Mutating an antibody Fv against a spore coat protein U/FanG domain-containing protein

The target, a spore coat protein U/FanG domain-containing protein (residues written without a prefix): MCAASSAGAQSFAYSGNATLGVRVVIANLCSAGSAGAGSTAIAFGKLDFGTHASLSSALSGRGGAGQAGIRVQCAVGVPYRVVLGAGDNDAGPQRRLKGPSGAFVRYGLYSDASLSRPWTEAAPVARAGTGAEEVIPVYAAIEPQATPAAGVYRDTVKVTIQW

The starting Fv (heavy and light chains marked H: and L:, each numbered sequentially): VH: QVQLVESGGGVVQPGRSLRLSCAASGFTVSKYNMHWIRQSPGKGLEWVAIINAKFNIQYYADSVKGRFTISRDNSKNTLYLQMNSLRAEDTAVYYCAKSKGTGKDSGGYMDVWGQGTTVTVSS VL: DIQMTQSPSTLSTSVGDRVTITCRASQSVEDYLAWYQQKPGKAPKLLIYKASTLQSGVPSRFSGSGSGTEFTLTISSLQPDDFATYYCQQDDSDVTFGQGTKLEIK

Modelled complex:
Amino acid sequence: MCAASSAGAQSFAYSGNATLGVRVVIANLCSAGSAGAGSTAIAFGKLDFGTHASLSSALSGRGGAGQAGIRVQCAVGVPYRVVLGAGDNDAGPQRRLKGPSGAFVRYGLYSDASLSRPWTEAAPVARAGTGAEEVIPVYAAIEPQATPAAGVYRDTVKVTIQW
Amino acid sequence: QVQLVESGGGVVQPGRSLRLSCAASGFTVSKYNMHWIRQSPGKGLEWVAIINAKFNIQYYADSVKGRFTISRDNSKNTLYLQMNSLRAEDTAVYYCAKSKGTGKDSGGYMDVWGQGTTVTVSS
Amino acid sequence: DIQMTQSPSTLSTSVGDRVTITCRASQSVEDYLAWYQQKPGKAPKLLIYKASTLQSGVPSRFSGSGSGTEFTLTISSLQPDDFATYYCQQDDSDVTFGQGTKLEIK
């Protein structure tokens, strides 16, 4: 990861009546979401499918449109990639939400509104920095499936930004 | 032979509701992602809504979310757009469209469009 | 959302000319880009999808190129039937269209 140089000043040649040493270091820089010194995790909030009595119909979720989304800011033209992990409860490539009795609800994450491009660890989303903060939407679906025992079903997905 | 025909457009006052229909022939609506797109002089082409074939899930443009509902009746091979709380800025020609194919290349590319139906929202 | 900007907005040209229309995305859309042609009173017609793949039934004088943020539609030898408005459309995350390029006689 490129970082700004330490505080050492670099003198520059000037034209004029006074000499002022000015330094700037330009590095390929990105920042994402919550930024804390000493934090290794990027937290983008929750994608909540809501409360439902059954899973006989598909459910949808979308981050970045009034819910949590992936926030990235990179310098203009800096290529970067957003990788979504498999989650804490996956079964191979299949992501799952885990309930209190150990039952699971399968779900998918997608990069597009057509739900045609699964957003897996093997299929990161590529972007280029604009200099401004970008909010990258995440589309999510729960397919119709057997309704499990009542309870709260959760998963956590690691977001990795690479540049 | 593949055809989409919209109907149900008209002139309505702001705050009223209107339901658009899109009858499909030559293909099965449930096999394809289906879209509503609108076109106005001020905003050009604007995607409005999608209903996903695989999951039967709907997404909406932010400008219409909460007011519009896309649906389909597979027995009638027909797509619908229910438009509530209409505003002047909803004035447009509304098109329904079929996604290209069902595989990796289908995405949001729309290879069959209807002729459009005009919605005018004015007092 | 991803803004799509086309240039020029209007292009005056003659039959037989080589025409180039540019589409610029506010961020990378990889190759998830389509081109449409629209004639007055008609719905848009798909010409190119996936940046460079020609839709079935579209004349070979149409071609698309580009990836990322810059895309080009080229008509190699303009025909009378080609005077129309052309739109680009991205499908990377959501769906957005360019504002259009009107192709006019002279």

All structures and binding effects described here came from computation rather than measurement.

Round 1. L:S93Y, in CDR-L3, was expected to hurt binding. The serine had formed a backbone-to-backbone hydrogen bond with the target's A113. The tyrosine could not be placed reliably, so poor accommodation of its large ring was only a possible explanation. The starting design remained the incumbent.

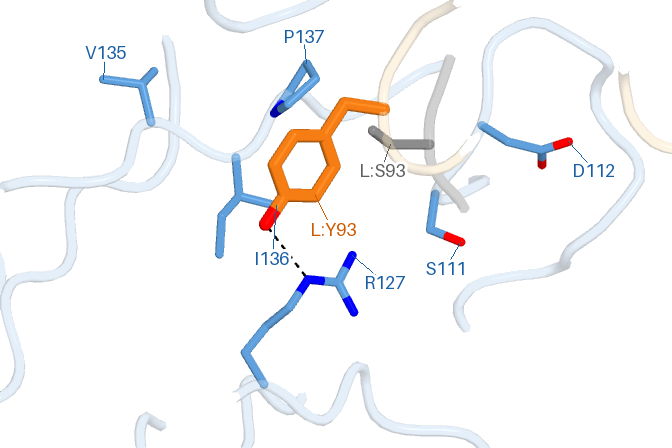
L:S93Y near target D112, R127 and P137, with the old side chain in gray, the new one in orange and target residues in blue. Each close-up shows one of several predicted models, with close polar atoms joined by dashes; only those that persist from model to model count as bonds in the text.

Round 2. H:Y59Q, in CDR-H2, was expected to make little difference. Tyrosine had hydrogen-bonded to the backbones of G61 and A140 and rested against R62, A113, L115 and Y139. Glutamine replaced all this with a hydrogen bond to the A113 backbone, while L:E30 gained one to the A126 backbone. These new bonds may have offset the losses, but the incumbent kept its tyrosine.

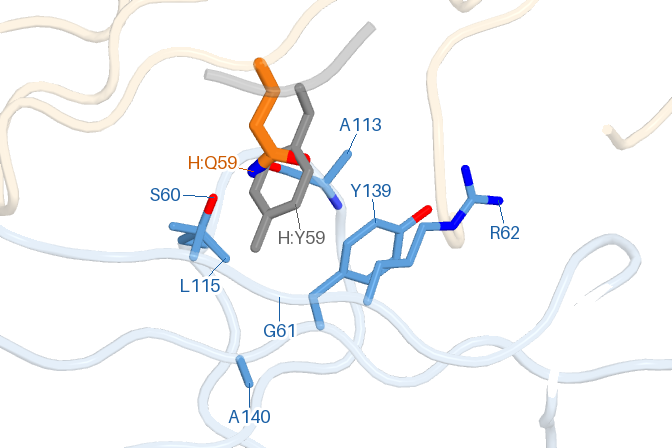
H:Y59Q with target G61, R62, A113, L115, Y139 and A140.

Round 3. The CDR-H2 mutation H:F55W was expected to help greatly. Phenylalanine had packed against Y110, L115, A141 and E143. Tryptophan kept the last two and exchanged the others for A58 and P144, suggesting that its broader ring covered this patch better. Nearby, H:K54 took up contact with L115, and H:N52 moved its hydrogen bond from the backbone of S114 to that of A113. This design became the incumbent.

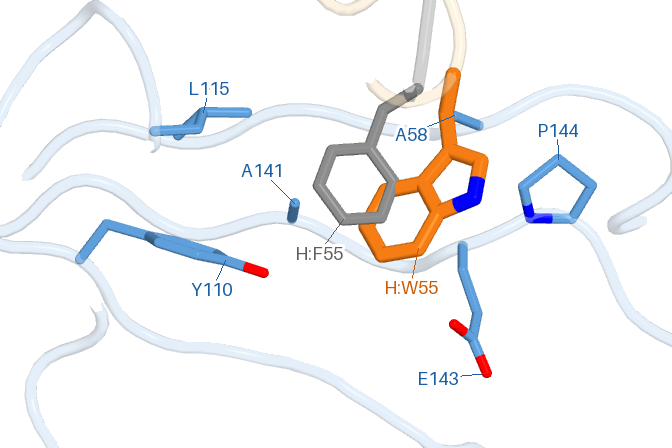
H:F55W among target A58, Y110, L115, A141, E143 and P144.

Round 4. Predicted binding was about the same with L:Q27H, in CDR-L1. Glutamine had touched E134 and hydrogen-bonded to the V135 backbone, whereas histidine lay against R127 and E134 and bonded to the latter. Hydrogen bonds from H:G107 to S114 and L:E30 to A126 disappeared. The exchange apparently brought no net benefit and was not kept.

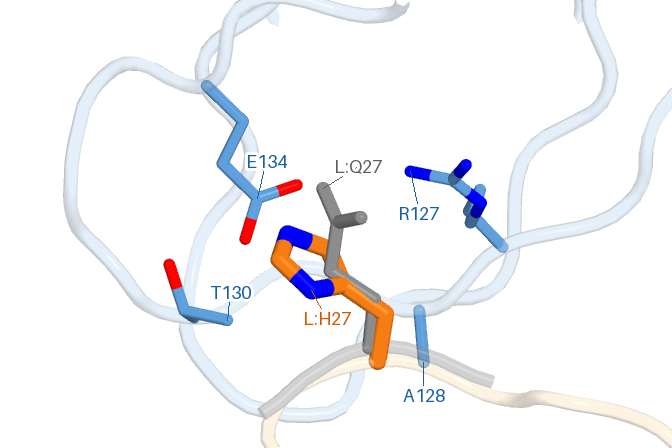
L:Q27H beside target R127, A128, T130 and E134, with the old binder superimposed on the new pose.

Round 5. L:D92S, in CDR-L3, was expected to help. Serine preserved the backbone hydrogen bond to R117 but gave up the aspartate's salt bridge with R127, and L:D91 now sat close to the similarly charged D112. These contacts did not explain the gain. One possibility was that serine cost less to remove from water than a carboxylate in an already acidic loop. The mutation was carried forward.

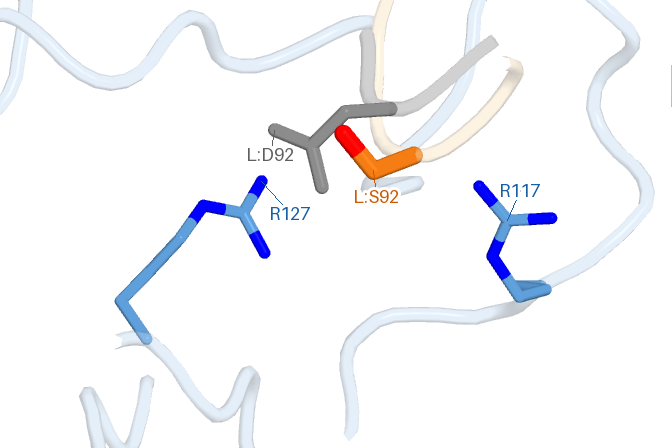
L:D92S with target R117 and R127.

Round 6. H:K54L was expected neither to help nor to hurt. This CDR-H2 lysine had both touched L115 and hydrogen-bonded to its backbone. Leucine lost the bond but extended its packing to Y110. The extra hydrophobic contact seemed only to balance the polar one it replaced, and the incumbent stood.

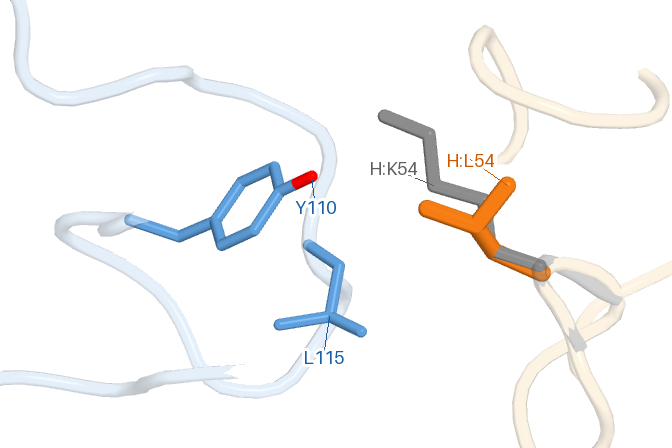
H:K54L next to target Y110 and L115.

Round 7. Together, H:I57F/H:Y59K/H:S106T were expected to hurt badly. H:F57 traded the isoleucine's contact with A141 for one with L59. H:K59 lost the tyrosine's hydrogen bonds and brought a positive charge near R62. In CDR-H3, H:S106 had only grazed S116, and threonine found no lasting partner. H:N33 and H:N52 also lost their bonds to the target backbone. Charge repulsion plausibly contributed, although no mutation could be blamed individually, and all were dropped.

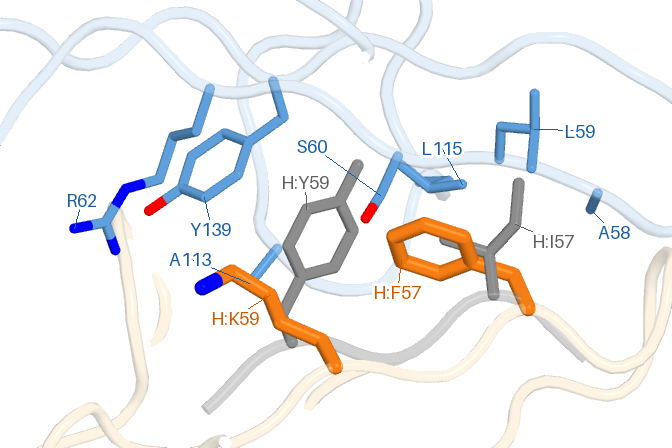
H:I57F/H:Y59K with target A58, L59, S60, R62, L115 and Y139.

Round 8. H:N33D/H:Y59I/L:D94E was expected to hurt severely. In CDR-H1, H:D33 lost the asparagine's hydrogen bond to the S114 backbone, while H:I59 retained only L115 from the tyrosine's broad set of partners. H:N52 also let go of A113, S114 and L115. The longer L:E94 formed a salt bridge with R62, which the aspartate had scarcely reached, but this apparently could not compensate. The incumbent was unchanged.

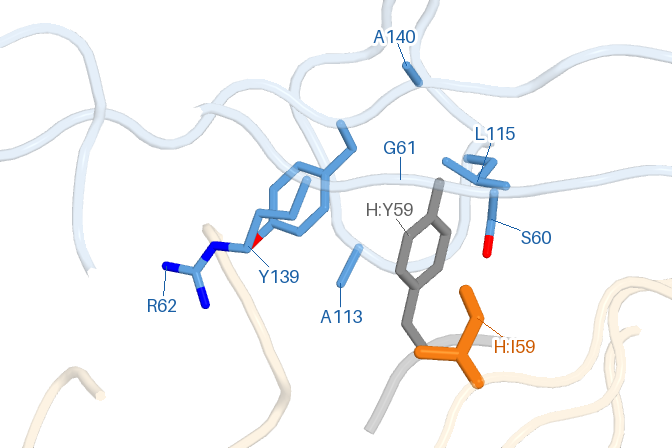
H:Y59I with target S60, G61, R62, L115, Y139 and A140.

Round 9. The combination H:Q58F/L:Y32W/L:S93T was expected to hurt. H:F58 turned a marginal contact with S60 into a backbone hydrogen bond, and L:W32 leaned on R117 as the tyrosine had. L:T93 kept the bond to A113 but lost the serine's contact with P137. Elsewhere, H:W55 left A141, H:Y59 lost its bond to G61, and L:S28 left R127. These scattered losses suggested a poorer overall fit, and the set was discarded.

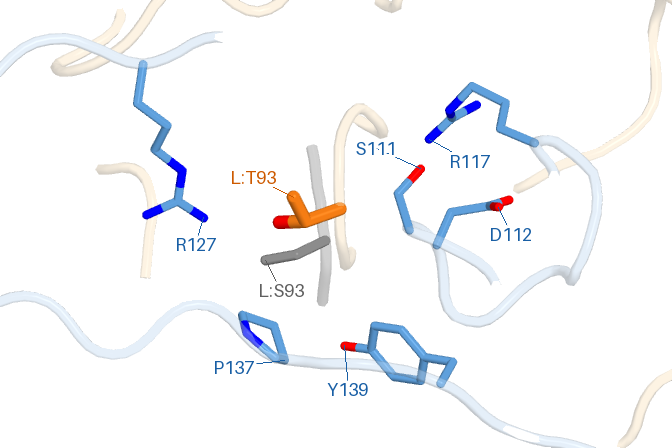
L:S93T near target D112, R117, P137 and Y139.

Round 10. H:K54W/H:Y59F/H:G107E was expected to hurt binding. H:W54 gave up the lysine's hold on L115 without finding a stable replacement. H:F59 preserved the ring's packing but, lacking a hydroxyl, lost the bonds to G61 and A140. H:E107 only skimmed S114 and S116, like the glycine before it. H:N52 lost its contacts with that loop as well, leaving several possible causes. None of the mutations was kept.

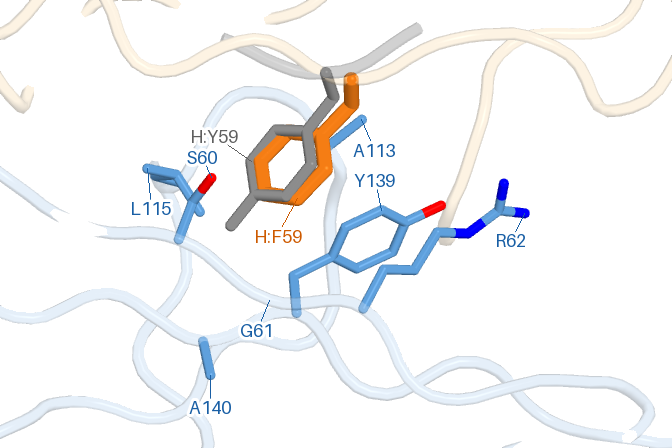
H:Y59F among target G61, R62, A113, L115, Y139 and A140.

Round 11. Introducing H:W55F/H:I57V/L:S93P was expected to hurt a great deal. H:F55 returned to Y110 and L115 at the expense of A58 and P144, and the shorter H:V57 touched L59 but no longer reached L115 or A141. L:P93 kept the serine's contacts with A113 and P137. The contact changes pointed toward poorer CDR-H2 packing, although a cost from the rigid proline could not be excluded. The incumbent held.

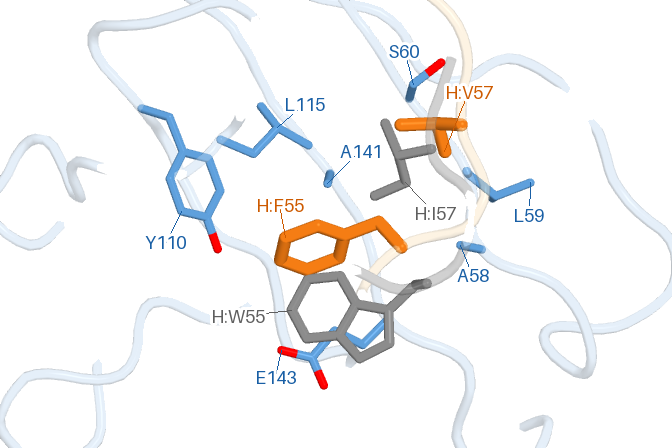
H:W55F/H:I57V with target A58, S60, Y110, L115, A141 and E143.

Round 12. On its own, H:N52D was expected to hurt sharply. The CDR-H2 asparagine had hydrogen-bonded to the A113 backbone and nestled against S114 and L115. Aspartate kept only the L115 contact, and H:K54 lost its own hold on L115. Asparagine and aspartate have nearly the same shape, but the charged carboxylate cannot donate a hydrogen bond, so this site probably needed a neutral donor. Asparagine stayed.

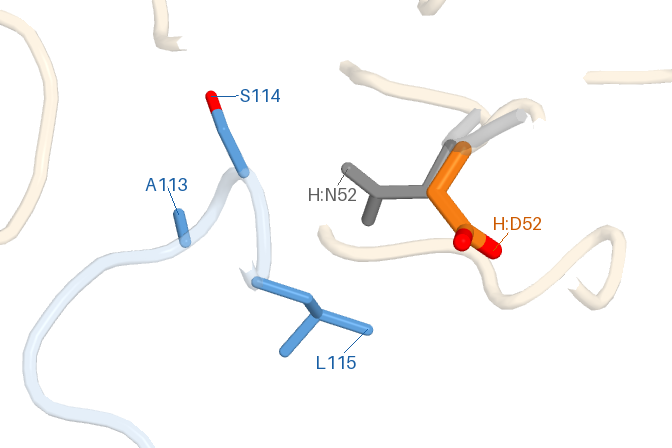
H:N52D beside target A113, S114 and L115.

Round 13. H:W55I was expected to hurt. Where tryptophan had spanned A58, A141, E143 and P144, isoleucine touched only L115 and E143. H:N52 shifted its hydrogen bond back to S114, and H:K54 lost its bond to L115. Hydrophobic character alone seemed insufficient without the reach of the large ring, and the incumbent was retained.

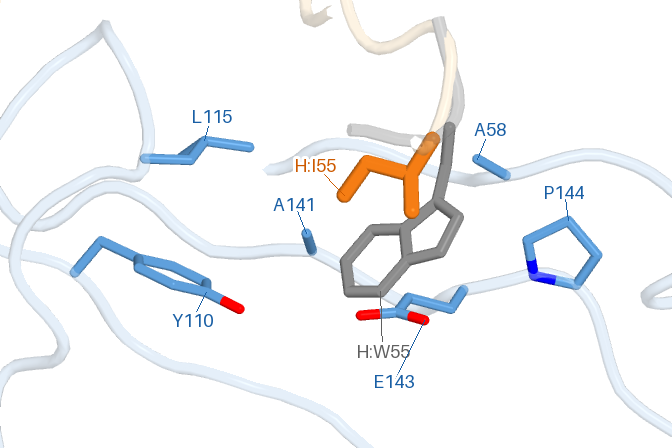
H:W55I with target A58, L115, A141, E143 and P144.

Round 14. As a group, H:G107S/L:S28D/L:D91S was expected to help. H:S107 hydrogen-bonded to S116, which glycine had only brushed. L:D28 kept the serine's contact with R127 and added a bond to the A128 backbone. L:S91 surrendered the aspartate's salt bridge and backbone bond to R117, but also removed a negative charge from beside D112. Elsewhere, H:K104 met R117 and the L:D94 backbone bonded to Y139, while H:N33, H:K54 and L:Q27 lost hydrogen bonds. New bonds and reduced repulsion may both have contributed, and all three mutations entered the incumbent.

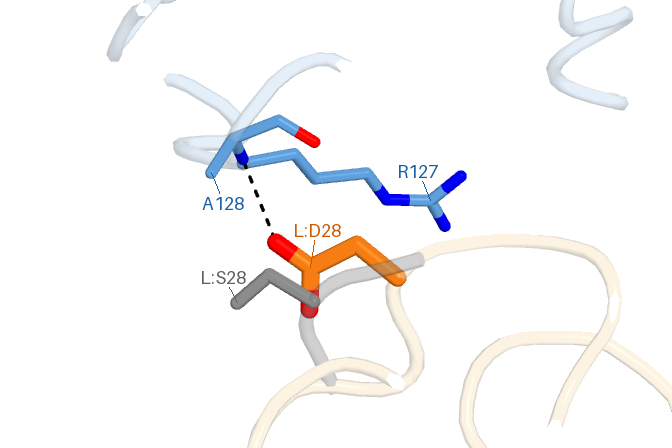
L:S28D next to target R127 and A128.

Round 15. H:W55L/H:K104Y/L:S92Y was expected to hurt markedly. H:L55 kept only E143 from the tryptophan's patch, and H:Y104 hardly met R117, against which the lysine had rested. L:Y92 retained its backbone bond to R117 while adding packing with R117 and V125 and a bond to the A126 backbone. The heavy-chain losses may have outweighed those additions, leaving the value of L:Y92 itself unknown. The set was rejected.

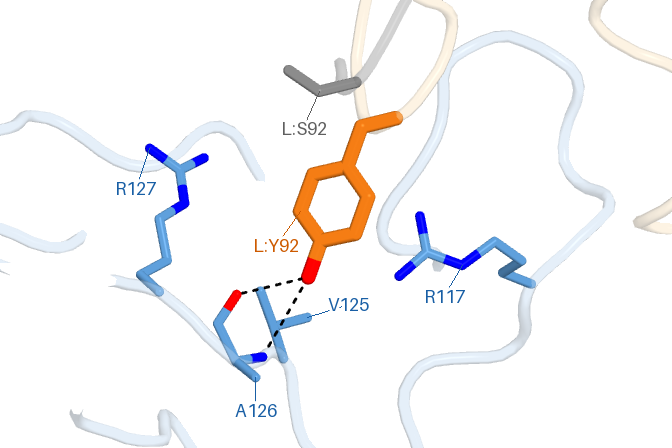
L:S92Y with target R117, V125, A126 and R127.

Round 16. No appreciable change was expected from H:T102I, in CDR-H3. Threonine and isoleucine each made only glancing contact with S116. The position probably lay too far toward the rim for the switch from polar to hydrophobic to matter, and threonine remained.

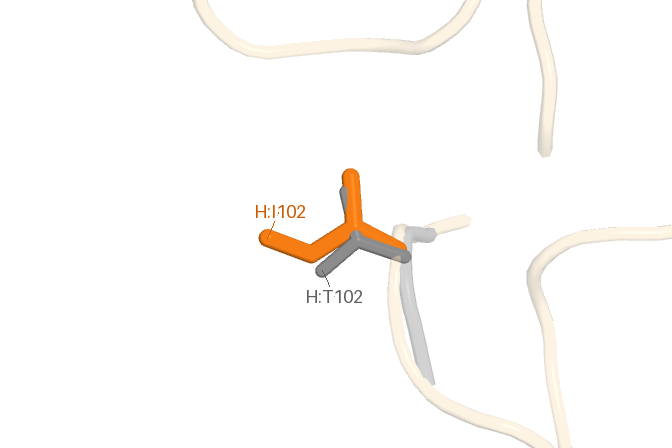
H:T102I, with no target residue near enough to be drawn.

Round 17. The single reversion H:W55F was expected to hurt. Phenylalanine settled against Y110, L115 and E143, abandoning A58, A141 and P144, and H:K54 lost contact with L115. This supported the inference from round 3 that the larger ring suited the site better. The incumbent kept its tryptophan.

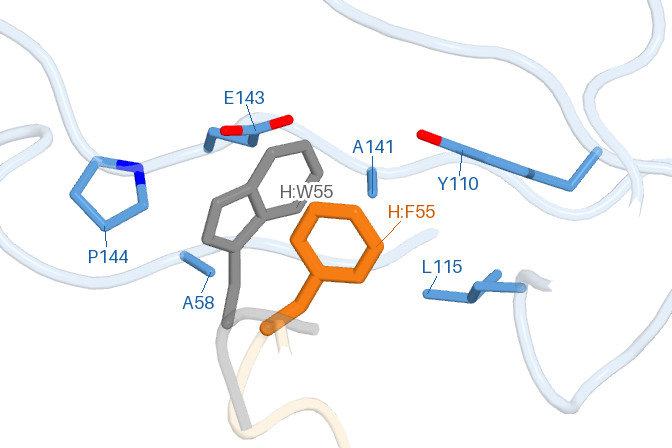
H:W55F among target A58, Y110, L115, A141, E143 and P144.

The best design came from round 14 and carried H:F55W/H:G107S/L:S28D/L:D91S/L:D92S. It was predicted to bind far better than the starting Fv, and its interface was modelled with confidence.

Its sequence: VH: QVQLVESGGGVVQPGRSLRLSCAASGFTVSKYNMHWIRQSPGKGLEWVAIINAKWNIQYYADSVKGRFTISRDNSKNTLYLQMNSLRAEDTAVYYCAKSKGTGKDSSGYMDVWGQGTTVTVSS VL: DIQMTQSPSTLSTSVGDRVTITCRASQDVEDYLAWYQQKPGKAPKLLIYKASTLQSGVPSRFSGSGSGTEFTLTISSLQPDDFATYYCQQSSSDVTFGQGTKLEIK

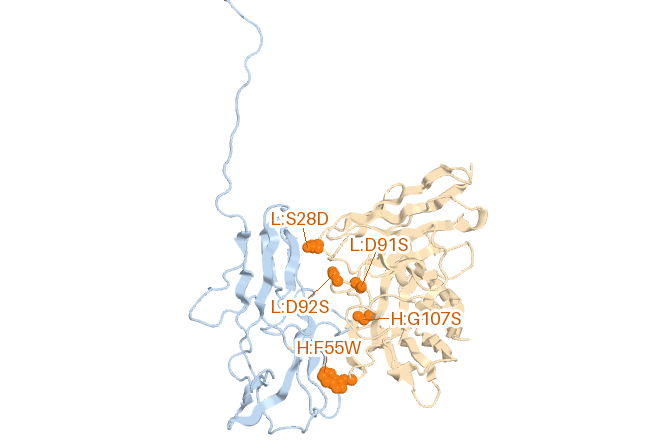
The whole final complex, with the target in pale blue, the binder in pale orange and the side chains that differ from the start as orange spheres.

Against this target, the predictions favored an interface anchored by CDR-H2. The clearest preferences were for a broad aromatic ring at H:W55, covering A58, A141, E143 and P144, and a neutral amide at H:N52, facing the A113 backbone. H:I57 and H:Y59 extended the packing across S60 and L115. Their requirements were less certain, since glutamine could replace H:Y59 at little predicted cost and the other substitutions at both positions came only in combinations.

Around that anchor, the predictions favored small polar side chains: L:S92 and L:S93 bonding through their backbones to R117 and A113, and H:S107 reaching S116. H:S107 earned its place only jointly with L:D28 near R127 and the neutral L:S91 in place of an acid near D112. L:Y32 and H:K104 supplied packing against R117.

The predictions argued against smaller hydrophobic residues in place of H:W55, an acid in place of H:N52, tyrosine in place of L:S93 and, more tentatively, a positive charge in place of H:Y59. They gave little reason to preserve salt bridges for their own sake, as those to R127 and R117 were both lost in rounds that improved predicted binding.